# Nanobody side chains against a BolA family protein

How does a binder cover exposed hydrophobic side chains while accommodating the charges beside them? Our target, a putative BolA family transcriptional regulator from Ichthyocystis, poses this problem on a largely helical surface where phenylalanine, valine and leucines lie among arginines and aspartates. Burying nonpolar surface is generally favorable, but taking water from a charged group is costly unless a polar partner replaces it.

Target sequence: MTQDESGSKLSEVVHKVENRLQVFFSPSSLSVKKRLHSRHNDYRDSDAVHLVISIESSAFNGLTSLQSHRLVYSLLDDMIPSEIHSVIIKTVSVSV

Starting nanobody: QVQLVESGGGLVQAGGSLRLSCAASGRTFRIPIMAWFRRAPGKEREFVAAIGRFGDETYYTDSVKGRFTISRDHAKNTVSLQMNSLRPEDTAVYYCAALVSDDSSPNGYVSWGQGTRVTVSA

Backbone model:
């Protein structure tokens, strides 16, 4: 019964992250999704938010992969750990 | 609503220096990151530099590394961009941007300044 409520809270966090990244980086590609662990029994919908972020933006041009990761992470700093338990961040710069 | 006001633009000879400043004002808010972007004539807006909340993490696009220094006064919510060894290709309108989060805008939003023009003559 409460699966929709847990899904709504997850959707709210995902939307918040998407909005920040979209507005700040104007990415050519953006995906923010719940990370699924390989064992379903280890994670419950309502326990913690684990995200995988994939983002392509010209803002990463000239940055190392580490710097790009840190830049994205800094936009989420106030949400971790309170709203986001863990995040995997994948960044792609835009070729000239 | 957070307002960003840039200053310090102008006309300068190649090799010269300028210091841009951006002040954030408004109601109580959190600003986890502040940044500079620029738009050159005929080009899209591009990232220049960013600085984290505590001022110890900085990010620069390749074309400005070693020449530009971003800094932040955390008490005043002010960010500065010291631009040295300026080149004609640095000519652009420079925009300050901040990610802002507060109770009335819990999803956060990006505030942009109006821009300050920098012209570097050969």
């Amino acid at each position: 019964m409460t699966q929709d409520e847990s899904g709504s809270k997850l959707s709210e966090v995902v939307h918040k992250v998407e909005n920040r990244l979209q507005v700040f980086f104007s990415p050519s590609s953006l995906s923010v999704k719940k990370r699924l662990h390989s064992r379903h029994n280890d994670y419950r919908d309502s326990d913690a938010v684990h995200l995988v972020i994939s983002i392509e933006s010209s803002a990463f041009n000239g940055l190392t992969s580490l710097q790009s990761h840190r830049l994205v992470y800094s936009l989420l700093d106030d949400m971790i750990p309170s709203e986001i338990h863990s995040v995997i961040i994948k960044t792609v710069s835009v070729s000239v | 609503q957070v307002q960003l006001v840039e200053s310090g633009g102008g006309l300068v000879q190649a090799g010269g220096s300028l210091r841009l400043s951006c002040a954030a004002s408004g109601r109580t808010f959190r600003i986890p990151i502040m940044a500079w972007f620029r738009r050159a004539p005929g080009k899209e807006r591009e990232f220049v530099a960013a600085i984290g909340r505590f001022g110890d993490e900085t990010y620069y696009t390749d074309s400005v590394k070693g020449r530009f220094t971003i800094s932040r006064d955390h008490a005043k919510n002010t960010v500065s961009l010291q631009m040295n060894s300026l080149r004609p290709e640095d000519t652009a309108v420079y925009y300050c941007a901040a990610l802002v989060s507060d109770d009335s805008s819990p999803n956060g939003y990006v505030s942009w300044g109006q821009g300050t023009r920098v012209t570097v003559s050969a």

Every structure and binding effect described here is a computed prediction, and nothing has been measured. Residues are numbered sequentially along each chain, without an antibody numbering scheme. Each candidate is made from, and compared with, the best design so far, called the incumbent.

## 1. V110I

V110I scores above the starting design. This CDR3 position lies against target V23 and F24 with either side chain, so isoleucine's extra carbon plausibly fills the same hydrophobic space more fully. Elsewhere, binder R30 gains a salt bridge to target D77. The substitution is carried forward.

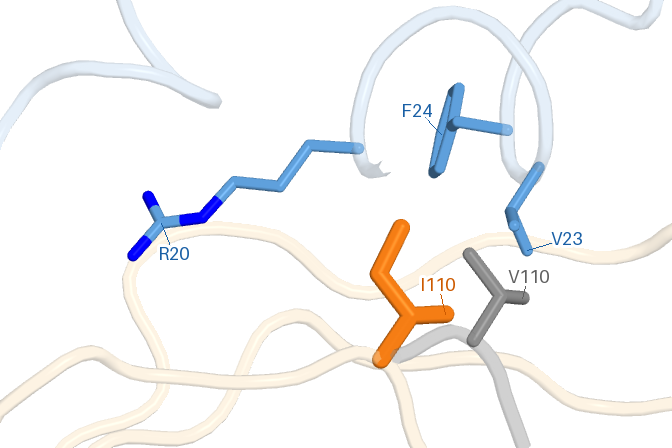
V110I beside target R20, V23 and F24, with the old side chain gray, the new one orange and target residues blue. Each close-up shows one of several predicted models, with close polar atoms joined by dashes; a bond that most other predictions lack is treated as absent in the text.

## 2. E57V+Y59A+L99F

With E57V+Y59A+L99F, predicted binding is greatly reduced. In the incumbent's CDR2, E57 grazes target R70, and Y59 rests on target Q67, R70 and L71. In CDR3, L99 meets target R20 and L75. Alanine removes a broad ring and phenylalanine adds bulk, but the candidate has no reliable modelled placement, and the effects cannot be separated.

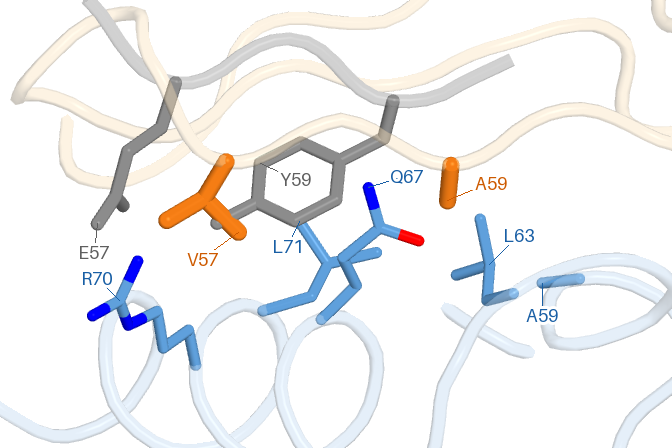
Y59A and E57V near target L63, Q67, R70 and L71.

## 3. Y59W+N107D+G108E

Y59W+N107D+G108E ranks far lower, and its binding geometry is uncertain. In the incumbent's CDR3, N107 touches target K16 and hydrogen bonds through its backbone to target R20, which G108 just reaches. Acidic side chains might seem suited to these basic neighbors, but the candidate also gives up glycine's flexibility and enlarges the ring at binder position 59.

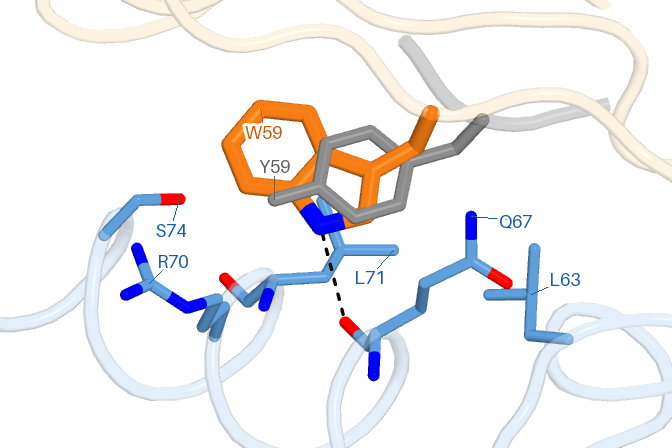
Y59W with target Q67, R70, L71 and S74.

## 4. I33L+Y59N+N107Q

I33L+Y59N+N107Q scores far below the incumbent and yields no dependable complex. Two substitutions look mild: one reshapes CDR1 residue I33, which brushes target L71, S74 and L75, and another lengthens the amide beside target K16. Y59N puts a small polar group where a ring covers target L71, making it a plausible but unproven cause.

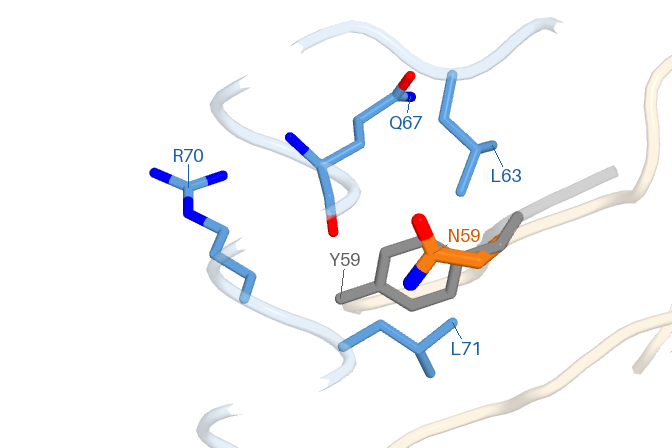
Y59N beside target L63, Q67, R70 and L71.

## 5. R30M+Y59S+S101N

Predicted binding is sharply reduced for R30M+Y59S+S101N. Methionine cannot keep the salt bridge from CDR1 to target D77, and serine offers little of tyrosine's packing surface. The original S101, in CDR3, only skims target D78. Either loss could matter, but there is no trustworthy structure in which to inspect the new contacts.

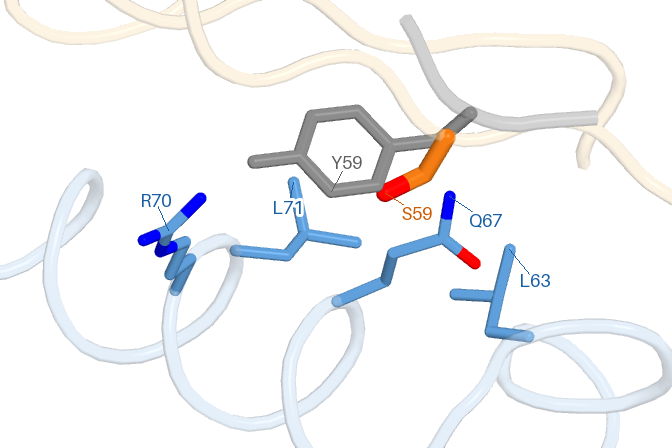
Y59S near target L63, Q67, R70 and L71.

## 6. I33L+E57S+Y59M

I33L+E57S+Y59M ranks lower. There are local gains: binder L33 settles against target F24, S74 and L75, and S57 hydrogen bonds to target R70. However, M59 keeps only target L71 among tyrosine's partners. Binder R30 and R53 also lose their salt bridges to target D77, and K65 loses its hydrogen bond to the backbone of target G62. These losses appear to outweigh the new contacts.

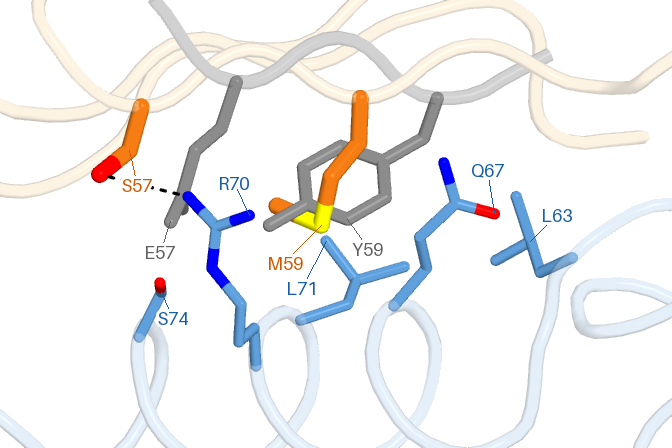
Y59M and E57S with target Q67, R70, L71 and S74.

## 7. Y59V

On its own, Y59V scores below the incumbent. Valine meets target L63 and L71 but gives up target Q67 and R70, and the salt bridge between binder R30 and target D77 disappears. This isolated substitution suggests that hydrophobic character is insufficient here: tyrosine's long, flat side chain can span both a leucine and its polar neighbors.

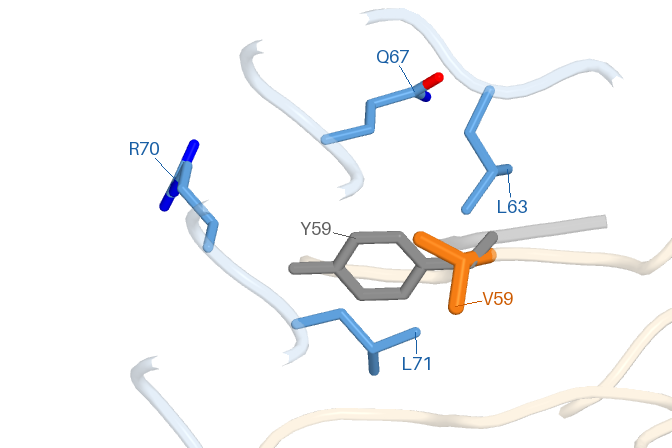
Y59V among target L63, Q67, R70 and L71.

## 8. A35Y

A35Y ranks much lower. The incumbent's alanine, in CDR1, sets its methyl group directly against target F24. No reliable placement emerges with tyrosine, and a likely explanation is that its ring needs space already occupied by the target's phenylalanine.

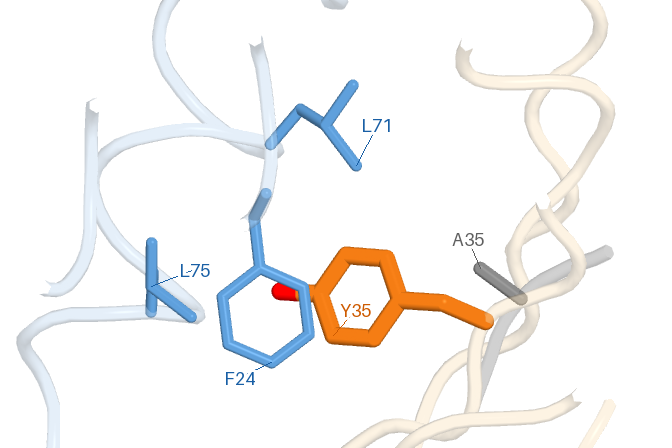
A35Y beside target F24, L71 and L75.

## 9. P32S+E57P+N107K

For P32S+E57P+N107K, predicted binding is strongly reduced, with no convincing bound arrangement. In the incumbent, P32 lightly touches target S74 and D77, as E57 does target R70. Removing one proline and adding another could reshape CDR1 and CDR2, while K107 would bring a positive charge near target K16. None of these possibilities is tested separately.

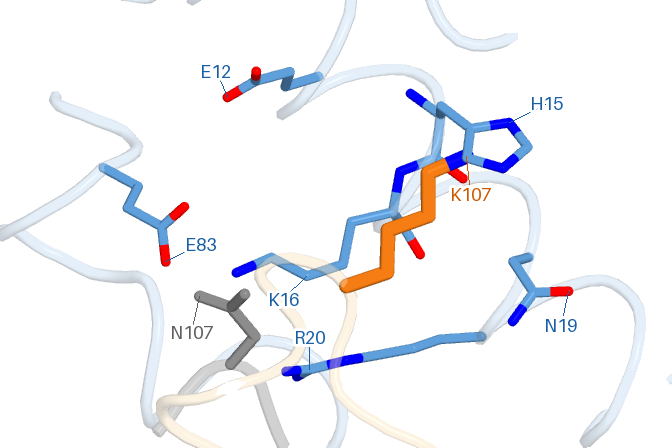
N107K laid onto the incumbent's pose, near target K16, N19, R20 and E83.

## 10. I33N+Y59F+L99Y

I33N+Y59F+L99Y scores far below the incumbent, and its contacts cannot be assigned with confidence. Y59F keeps the ring and removes only the hydroxyl. It comes, however, with a polar amide near target L71 and L75 and a larger side chain by target R20 and L75, so the result does not establish that the hydroxyl matters.

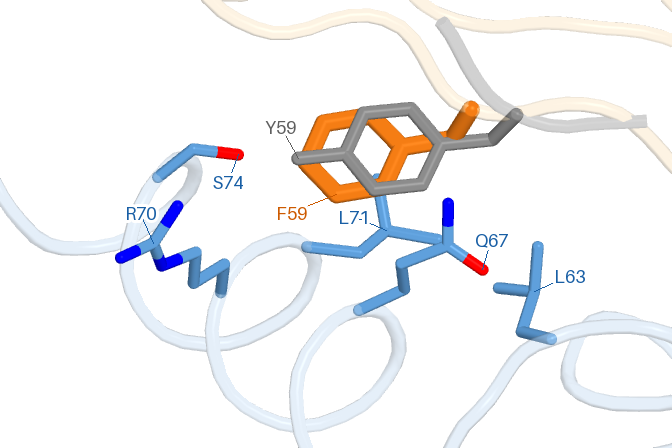
Y59F with target Q67, R70, L71 and S74.

## 11. R30Y+R53K+L99Y

R30Y+R53K+L99Y ranks lower. Binder Y30 trades a salt bridge to target D77 for a hydrogen bond and leans on target D78, while K53 preserves its position's charge pairing with target D77. Binder Y99 retains target R20 and L75, adding a hydrogen bond to the arginine, and I33 gains target F24. The lost charge pair may contribute, but the contacts do not clearly explain the decline.

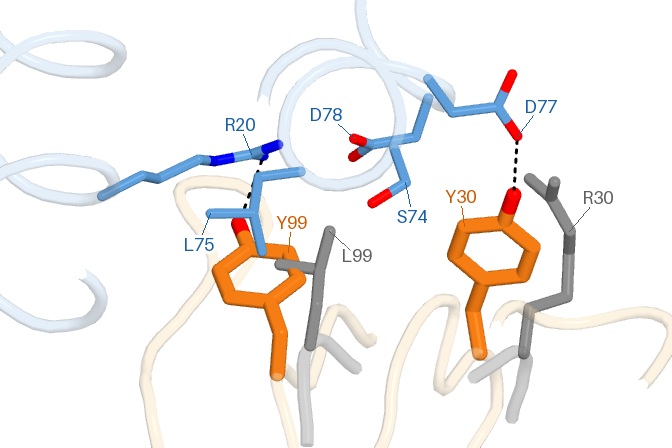
L99Y and R30Y near target R20, L75, D77 and D78.

## 12. E57Y

With E57Y alone, predicted binding is greatly reduced, and the nanobody's placement becomes uncertain. Glutamate's marginal contact with target R70 does not account for so large an effect. Lost electrostatic attraction and a poorly accommodated ring are both possible.

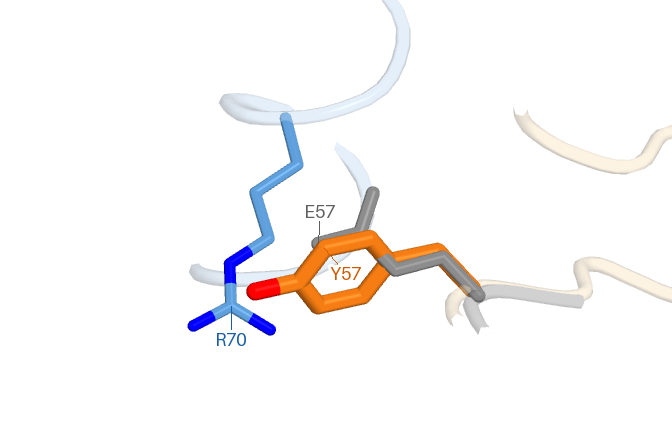
E57Y laid onto the incumbent's pose beside target R70.

## 13. I110R

I110R scores far below the incumbent and gives no dependable binding geometry. Isoleucine supplies a nonpolar surface to target V23 and F24, whereas arginine would bring a long, charged side chain there. Together with candidate 1, this suggests a preference for a branched hydrophobic residue.

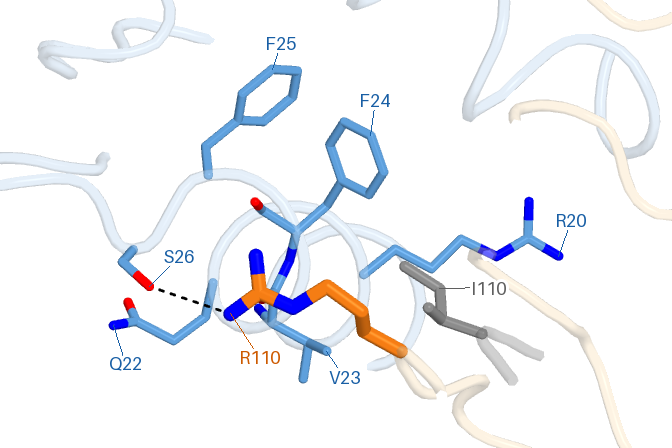
I110R with target R20, V23, F24 and S26.

## 14. P32Y+F54S+D56S

P32Y+F54S+D56S ranks far higher. Where proline only skims target S74 and D77, Y32 lies against target D77 and D78. Binder I33 now packs against target S74, and the G108 backbone hydrogen bonds to target R20 and D78. Meanwhile, binder R30 loses its salt bridge to target D77, and I110 leaves target V23.

CDR2 positions 54 and 56 make no sustained target contact before or after. Y32 is therefore the most visible explanation, although the serines could act through loop shape. All three substitutions pass into the new incumbent.

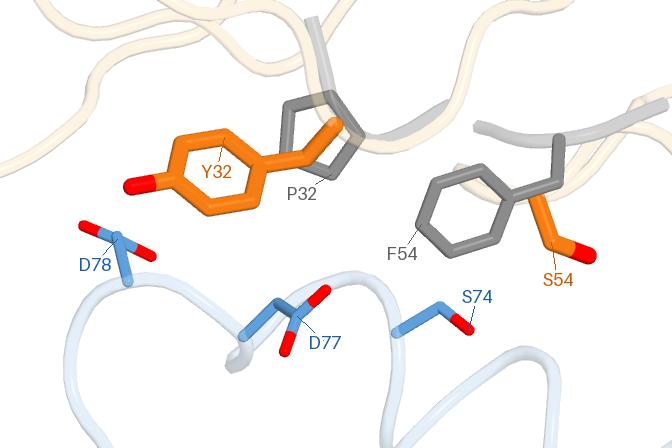
P32Y and F54S with target S74, D77 and D78.

## 15. G108S

G108S leaves predicted binding essentially unchanged. Glycine's backbone hydrogen bonds to target R20 and D78 give way to a serine that touches and hydrogen bonds to target D78. Binder N107 also engages target K16, and I110 regains target V23. The exchanges seem to balance, and the incumbent keeps glycine.

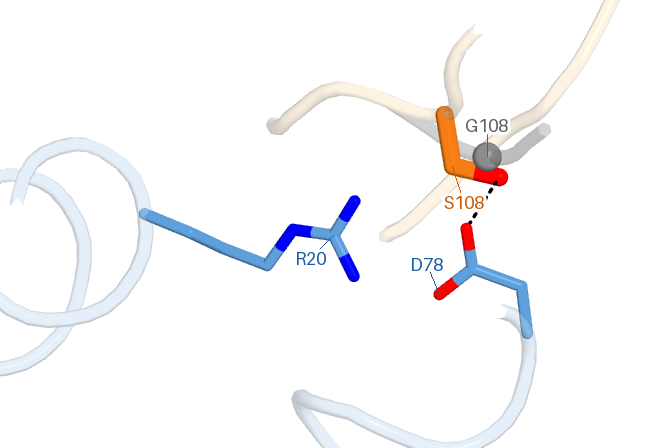
G108S beside target R20 and D78.

## 16. L99F

L99F ranks far lower. Leucine contacts target R20, L75 and D78, while phenylalanine keeps only the first two. In CDR1, Y32 loses target D77 and I33 loses target S74 and L75, although I110 in CDR3 recovers target V23. The rigid ring may disturb the fit of the neighboring loop, and leucine is retained.

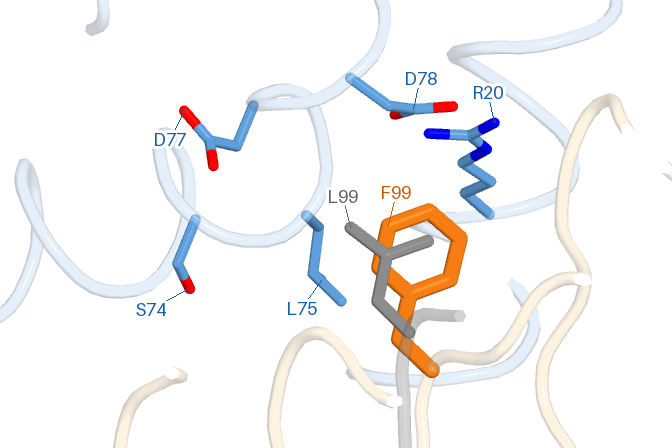
L99F among target R20, S74, L75, D77 and D78.

## What this target asks of a binder

The best design is candidate 14, which carries P32Y+F54S+D56S+V110I. It ranks far higher than the start, and its interface is predicted with moderate confidence.

Final nanobody: QVQLVESGGGLVQAGGSLRLSCAASGRTFRIYIMAWFRRAPGKEREFVAAIGRSGSETYYTDSVKGRFTISRDHAKNTVSLQMNSLRPEDTAVYYCAALVSDDSSPNGYISWGQGTRVTVSA

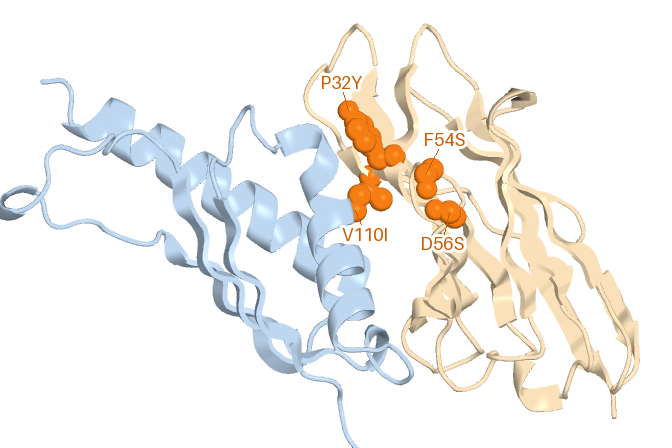
The whole final complex, with the target pale blue, the binder pale orange and side chains that differ from the start as orange spheres.

The predictions favor a closely fitted hydrophobic center. Target F24 is surrounded by the binder's small A35, framework aromatics F37 and F47, and I110, where isoleucine outranks valine. The aliphatic binder residues I33 and L99 cover target L75. Binder Y59 spans target L63, Q67, R70 and L71, and every candidate that replaces it ranks lower, though only valine is tested alone.

Around this center, the favored design pairs binder R53 with target D77 and binder E57 with target R70. It sets Y32 against target D77 and D78, a choice supported only in combination with S54 and S56. Binder position 108 accepts glycine or serine.

The predictions argue against tyrosine at binder positions 35 and 57, valine at 59, phenylalanine at 99 and arginine at 110. They favor added bulk only where the surrounding fit appears able to accommodate it.